# Fitting a minibinder to the strands and loops of a cupin

A lone tyrosine offers its ring and hydroxyl group at this site on a cupin type-2 domain-containing protein from Symbiobacterium thermophilum. It shares the site with hydrophobic strand residues, two arginines and a loop running through proline, alanine and threonine.

The target sequence: MQVQLIRSPKPTADGVSVEMIHSCQDMRVLLIQLSPGGEVPLATSSSSVSLQVVSGRCELVAGCEWVAAAAGTIWFYPPGEPFGVRATGEPATVLATYAPRP

The starting design, an 89-residue minibinder: NHFSDLLKKNGGFRELLREEIRRRFPNLSEKEVERAAEAIIEFLREQPIPESDEESDELIRKFKQKYDNILSWIFIHAFGFIMEKARRQ

Predicted structure:
């Protein structure tokens, strides 16, 4: 068993921070921290993916659209379905979980 | 057990990697795909092929220390493909 504390987001100069906070054969967990205007490229994976908004507000992809999401939101993407995260007016922290490890 | 040997043996690896990045990141331009593939290849050229999960994670951490978060996002998503090609040697 491992325990990780998600600290307060620290915006980077680039507007994006991506950290691998857990990894094993069955899963990988990334912590994505975004300043306003920050974005990661829209991606697909051979794994199932969940995106959970831990703090703040951002937009997540639903099909062809960017949809507003706030802390407490979790979205599930089957393999091959595009997913993305971008912050607009405020910083956001998003937890991306992959099953299995990509 | 080095990626440099994989790169020498598989002259098509660069194109396969570009194709994989293109597939996984549908909104990247061809210039962005080429830049990402080149950065990944240049990084891998000096790396041993990981033989454990810990070494694999350390390789990803080394990439993250050297390159920006966008390239790291791309590398993380392409990593399984890279390892699949390495293991087939």
């Amino acid at each position: 068993m491992q325990v990780q504390l998600i600290r307060s987001p620290k915006p980077t100069a680039d507007g994006v921070s991506v950290e691998m906070i857990h990894s094993c054969q069955d899963m990988r967990v990334l912590l994505i921290q975004l300043s306003p205007g920050g974005e990661v490229p829209l991606a697909t994976s051979s794994s199932s993916v969940s995106l959970q908004v831990v703090s703040g507000r951002c937009e997540l992809v639903a099909g062809c659209e960017w949809v507003a999401a706030a802390a407490g939101t979790i979205w599930f993407y089957p393999p091959g379905e595009p997913f993305g995260v971008r912050a607009t007016g405020e910083p956001a922290t998003v937890l991306a979980t992959y099953a299995p490890r990509p | 057990n080095h990626f440099s040997d994989l790169l020498k043996k598989n002259g098509g690896f660069r194109e396969l990697l570009r194709e994989e990045i293109r597939r996984r990141f549908p909104n990247l331009s061809e210039k962005e795909v080429e830049r990402a593939a080149e950065a990944i290849i240049e990084f891998l050229r000096e790396q041993p092929i990981p033989e454990s999960d810990e070494e694999s994670d350390e390789l990803i951490r080394k990439f993250k220390q050297k390159y920006d978060n966008i390239l790291s996002w791309i590398f993380i998503h392409a990593f399984g493909f890279i390892m699949e090609k390495a293991r087939r040697q």

All structures here are predicted, and all outcomes are computed from the modelled interface rather than measured. Each variant makes one or more swaps in the binder and is compared with the reference, the best design so far.

## Helix 4 and the backbone contacts

Suppose only variants that improve binding are worth keeping. Does D53N qualify? It doesn't; predicted binding is flat. On the binder's helix 4, D53 forms a salt bridge with target R101. Asparagine hydrogen-bonds to that arginine and rests against it, which may make up for the lost charge.

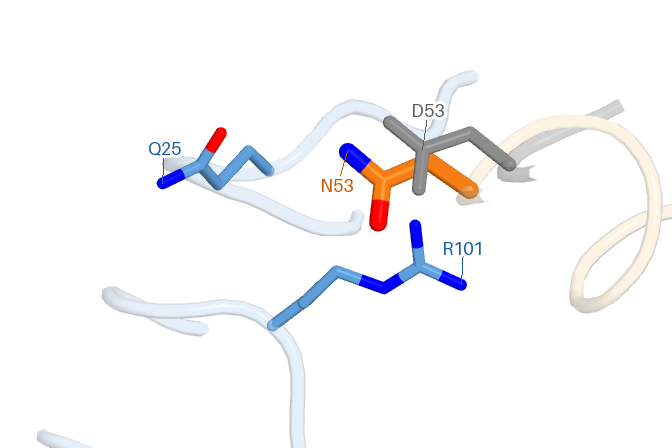
D53N beside target Q25 and R101, with the old side chain gray, the new one orange and target residues blue. Only one of the repeated predictions is pictured each time, with dashes for its possible hydrogen bonds; only those that persist from model to model count as bonds in the text.

Does R24D weaken the binder? No, modelled binding is essentially unchanged. This helix 2 position loses one hydrogen bond to target T44 but keeps the one between their backbones, which needs no particular side chain. Binder F25 also picks up target P41.

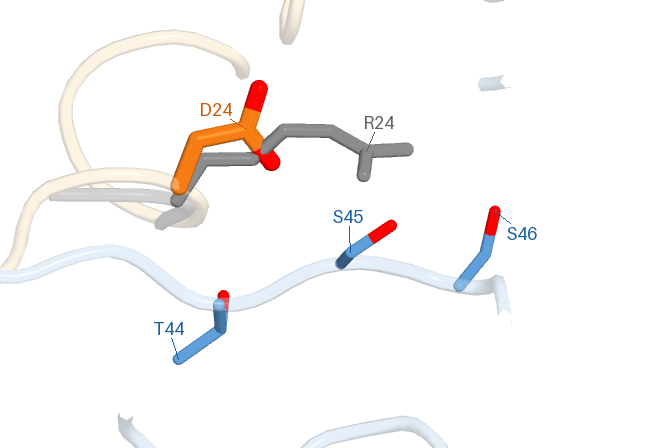
R24D with target T44, S45 and S46.

Will D53N/N69P let the binder engage the target more strongly? No, about as strongly, by prediction. N53 again bonds to target R101. On helix 5, proline gives up N69's hydrogen bonds to the backbone of target V16 and V18, but lies against A13, V16 and S17, perhaps an even trade.

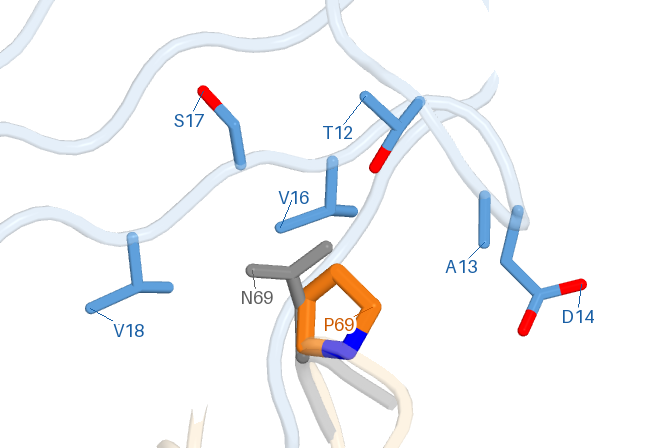
N69P among target A13, V16, S17 and V18.

Does R61L earn a place by improving binding? It doesn't; computed binding stays level. Arginine and leucine both lean from helix 4 onto target M20, suggesting that hydrocarbon is all this contact needs.

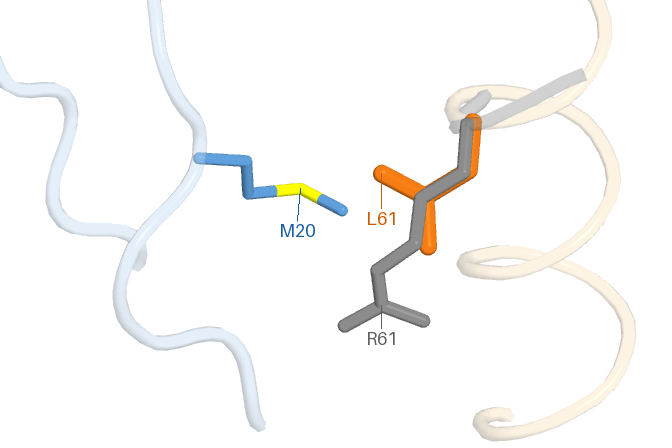
R61L next to target M20.

Does N27S/D53M make a weaker binder? No, predicted binding holds steady. In the binder's loop, the shorter serine loses most of N27's contact with target L42. Methionine trades the salt bridge at 53 for packing against target C24, Q25 and R101, while binder D57 pairs with R101, possibly compensating.

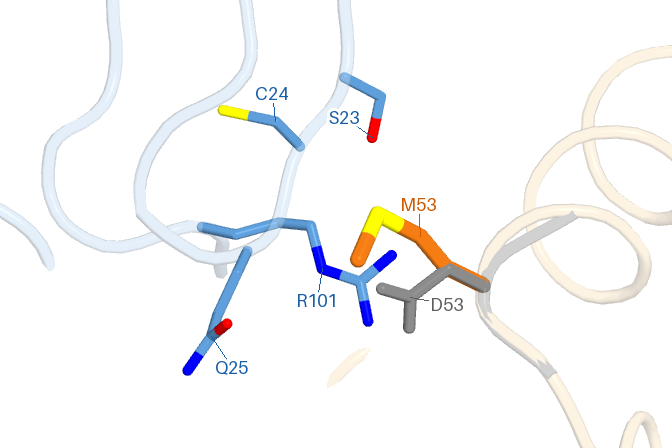
D53M with target S23, C24, Q25 and R101.

## The binder's loop and the polar contacts

Will F25P give a firmer hold? No, a weaker one is predicted. Loop residue F25 rests on target A43, whereas proline meets L42 and P82. New contacts form elsewhere, but binder R24 loses both hydrogen bonds to target T44. Proline's constrained backbone may pull its neighbour out of position.

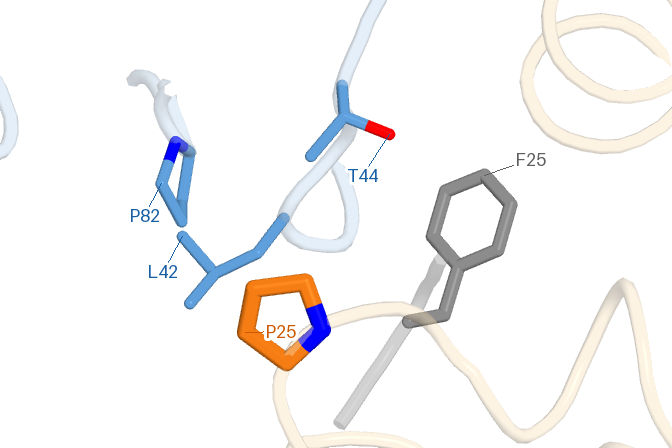
F25P near target L42, T44 and P82, with the old binder laid onto the new pose.

Does H77V count as an improvement? It doesn't; modelled binding goes down. H77, on helix 5, both touches and hydrogen-bonds to the target's tyrosine, Y98. Valine only grazes it and has no polar group to make the bond. Binder W73 also loses target A43, and binder R24 loses a bond to T44.

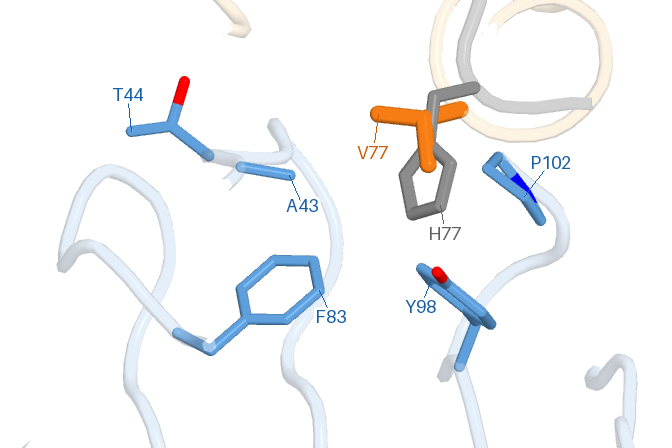
H77V with target A43, T44, Y98 and P102.

Does D57P weaken binding? Yes, it is predicted to. From helix 4, D57 touches target M20, hydrogen-bonds to S23 and forms a salt bridge with R28. Proline keeps only the M20 contact. The missing polar bonds probably explain the drop, though proline may also strain the helix.

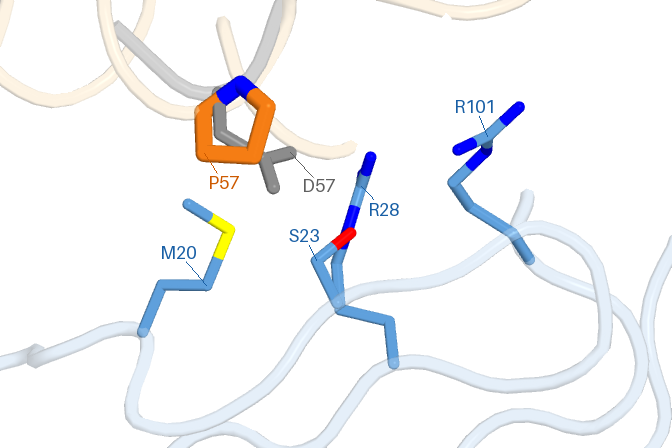
D57P facing target M20, S23, R28 and R101.

## Around the target's threonine loop and strand valines

Will R24K/L28R engage the target more strongly? No, about as strongly in the model. Lysine preserves the backbone pairing with target T44, though the second hydrogen bond goes. In the binder's loop, arginine lies against target P41 as leucine does, presumably using its hydrocarbon stem.

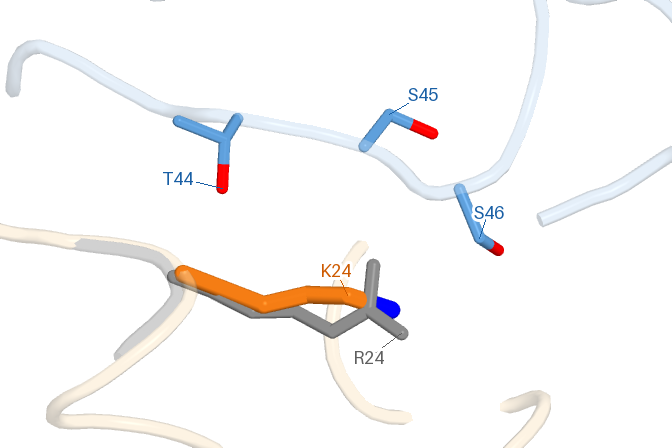
R24K alongside target T44, S45 and S46.

If only gains count, does R24Y/I70N qualify? It doesn't; predicted binding falls sharply. Tyrosine keeps both bonds to target T44 and adds contact with S45. On helix 5, asparagine still touches target P41, but binder L28 loses that proline and binder N69 loses its bond to target V18. A polar amide replacing isoleucine against a nonpolar ring is the likelier cause, although neither swap is tested alone.

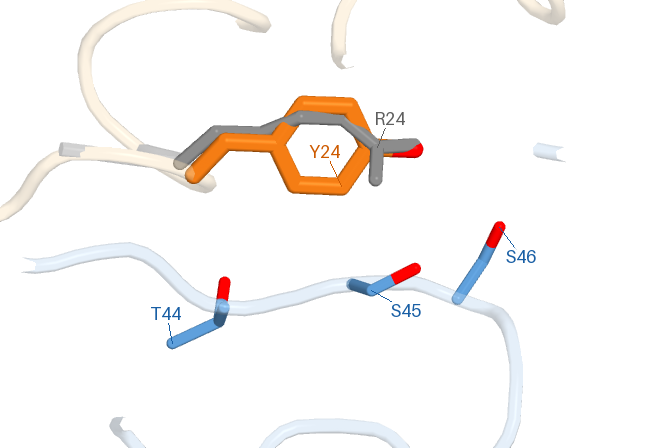
R24Y beside target T44, S45 and S46.

Does K64R/N69M leave the binder weaker? Yes, much weaker by prediction. K64 on helix 4 hydrogen-bonds to the backbone of target V18, a residue that arginine hardly reaches. Methionine at 69 covers target V16 through V18 but cannot reproduce asparagine's bonds. Since the earlier N69P variant tolerates losing those, the cost may come from losing K64's bond as well, or from methionine's bulk.

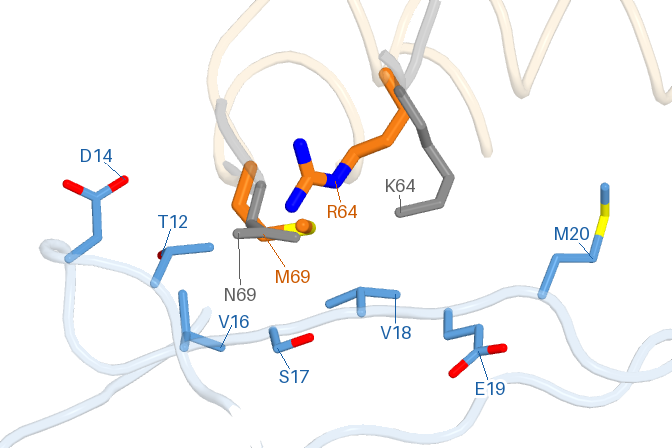
K64R and N69M along target V16, S17, V18 and E19.

Will N69P/F79I strengthen the binder's hold? Yes, the computed hold is stronger, and both swaps carry forward into a new reference. Proline exchanges asparagine's hydrogen bonds for a fit against target T12, V16 and S17. Farther along helix 5, F79 has no lasting target contact, while isoleucine just brushes target R28. Target R101 gains a hydrogen bond from binder S56 and a salt bridge from binder D57. N69P brings no gain when paired with D53N, so F79I may contribute, but no variant isolates it.

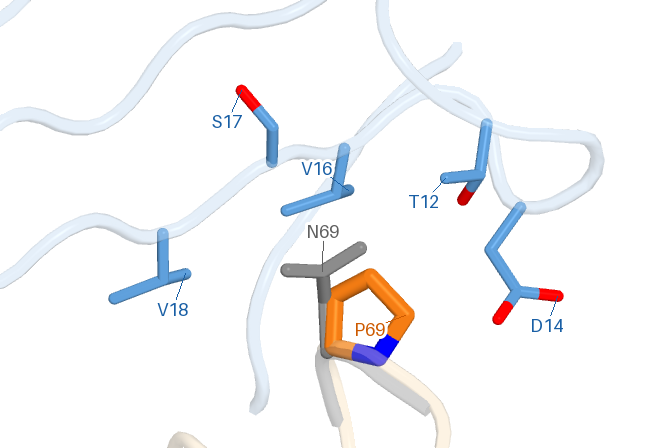
N69P with target T12, V16, S17 and V18.

Does R24Q/L28D make the cut as an improvement? It doesn't; expected binding is flat against the new reference. Glutamine keeps both bonds to target T44. Aspartate at 28 nearly loses touch with target P41, suggesting that this loop contact contributes little.

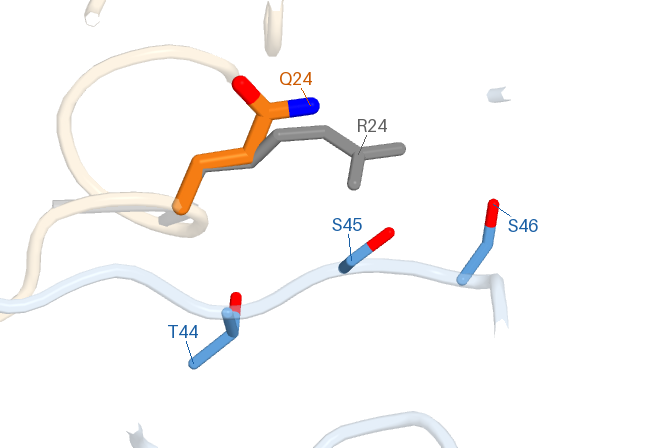
R24Q near target T44, S45 and S46.

## Target A43 and the neighbouring strands

Does H77F make this a weaker binder? Yes, far weaker in the prediction. Histidine touches target A43 and hydrogen-bonds to Y98. Phenylalanine reaches target F83, Y98 and P102 but cannot make that bond. As with valine, binder W73 loses target A43 and binder R24 loses a bond to T44. Both results point to a need for histidine's polar ring.

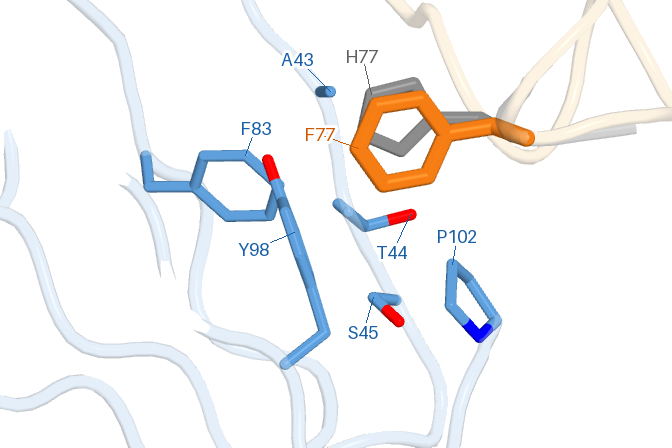
H77F among target A43, F83, Y98 and P102.

Will F25T let the binder engage more strongly? Yes, stronger binding is predicted, and T25 joins the reference. Threonine rests on target A43 just as phenylalanine does. Target T44 gains a backbone hydrogen bond with binder R23, and one of its bonds with binder R24 changes form. The smaller residue may let this segment settle better, outweighing two lost contacts: binder S56 with target R101, and binder P69 with target S17.

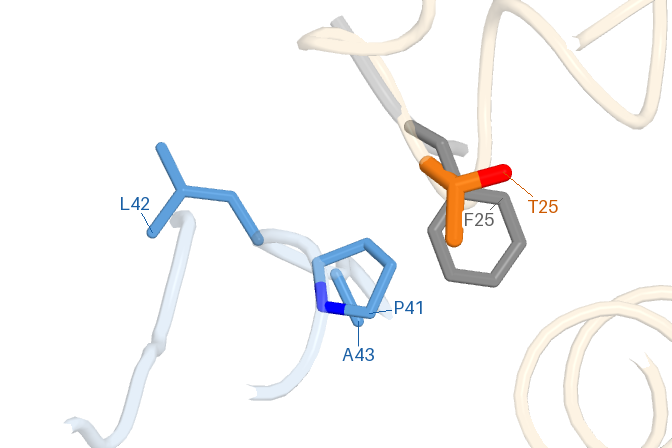
F25T with target P41, L42 and A43.

Is W73I/I79L worth keeping for better binding? It isn't; modelled binding drops steeply. From helix 5, W73 nestles among target V18, L30, I32, V40, P41, A43 and F83, and hydrogen-bonds to the backbone of P41. Isoleucine reaches only V18 and V40. Leucine at 79 gives up just a faint touch on target R28, so losing the large indole ring is the probable cause, though the swaps are not separated.

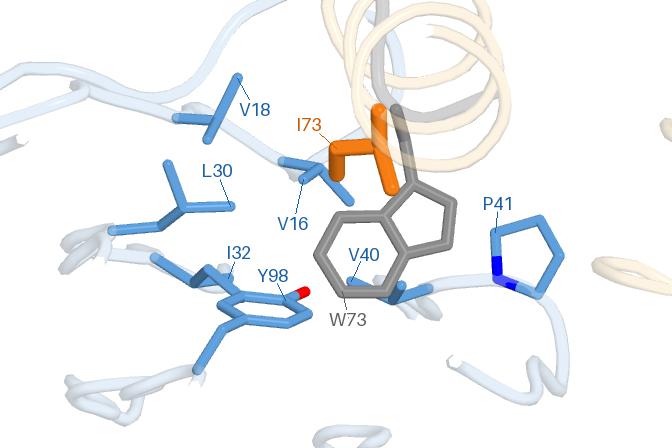
W73I amid target V18, L30, I32, V40 and P41.

Does R61W cost the binder any strength? No, predicted binding is about the same. Tryptophan sits on target M20 as arginine does. Binder K64 gains a salt bridge with target E19, and the contacts do not explain why that brings no benefit.

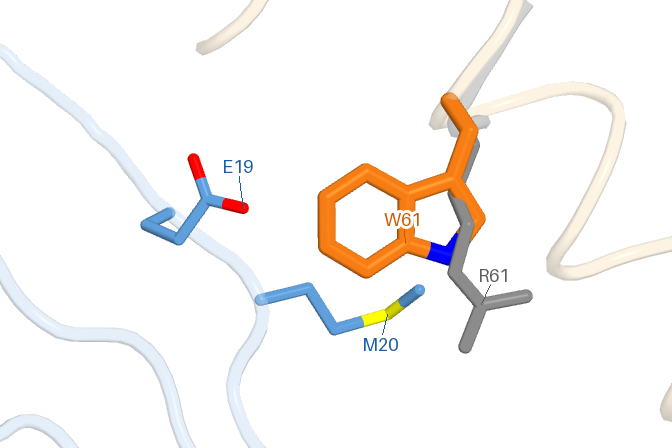
R61W beside target E19 and M20.

## The whole interface

The best design carries F25T/N69P/F79I. It is predicted to bind far better than the start, and its interface is modelled with confidence.

Its sequence: NHFSDLLKKNGGFRELLREEIRRRTPNLSEKEVERAAEAIIEFLREQPIPESDEESDELIRKFKQKYDPILSWIFIHAIGFIMEKARRQ

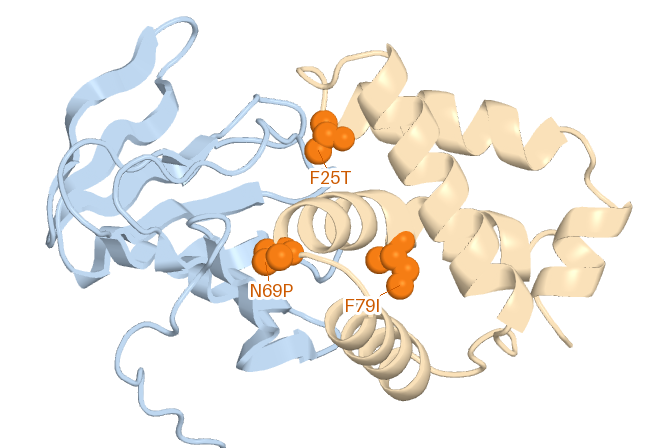
The final complex, with the target pale blue, the binder pale orange and side chains that differ from the start as orange spheres.

The predictions favor a binder anchored by helix 5, with tryptophan at 73 filling the target's hydrophobic patch and histidine at 77 bonding to target Y98. They favor aspartate at 57 for target S23 and R28, and threonine at 25 beside a backbone that pairs with target T44. Paired swaps suggest keeping a nonpolar residue at 70, lysine at 64, and proline at 69 together with isoleucine at 79.

Binder positions 24, 28, 53 and 61 accept quite different side chains with little predicted change. The swaps to avoid, on these predictions, are proline at 25 or 57, valine or phenylalanine at 77, and probably a smaller residue at 73 or any combination that leaves the backbone of target V18 without a hydrogen bond from the binder.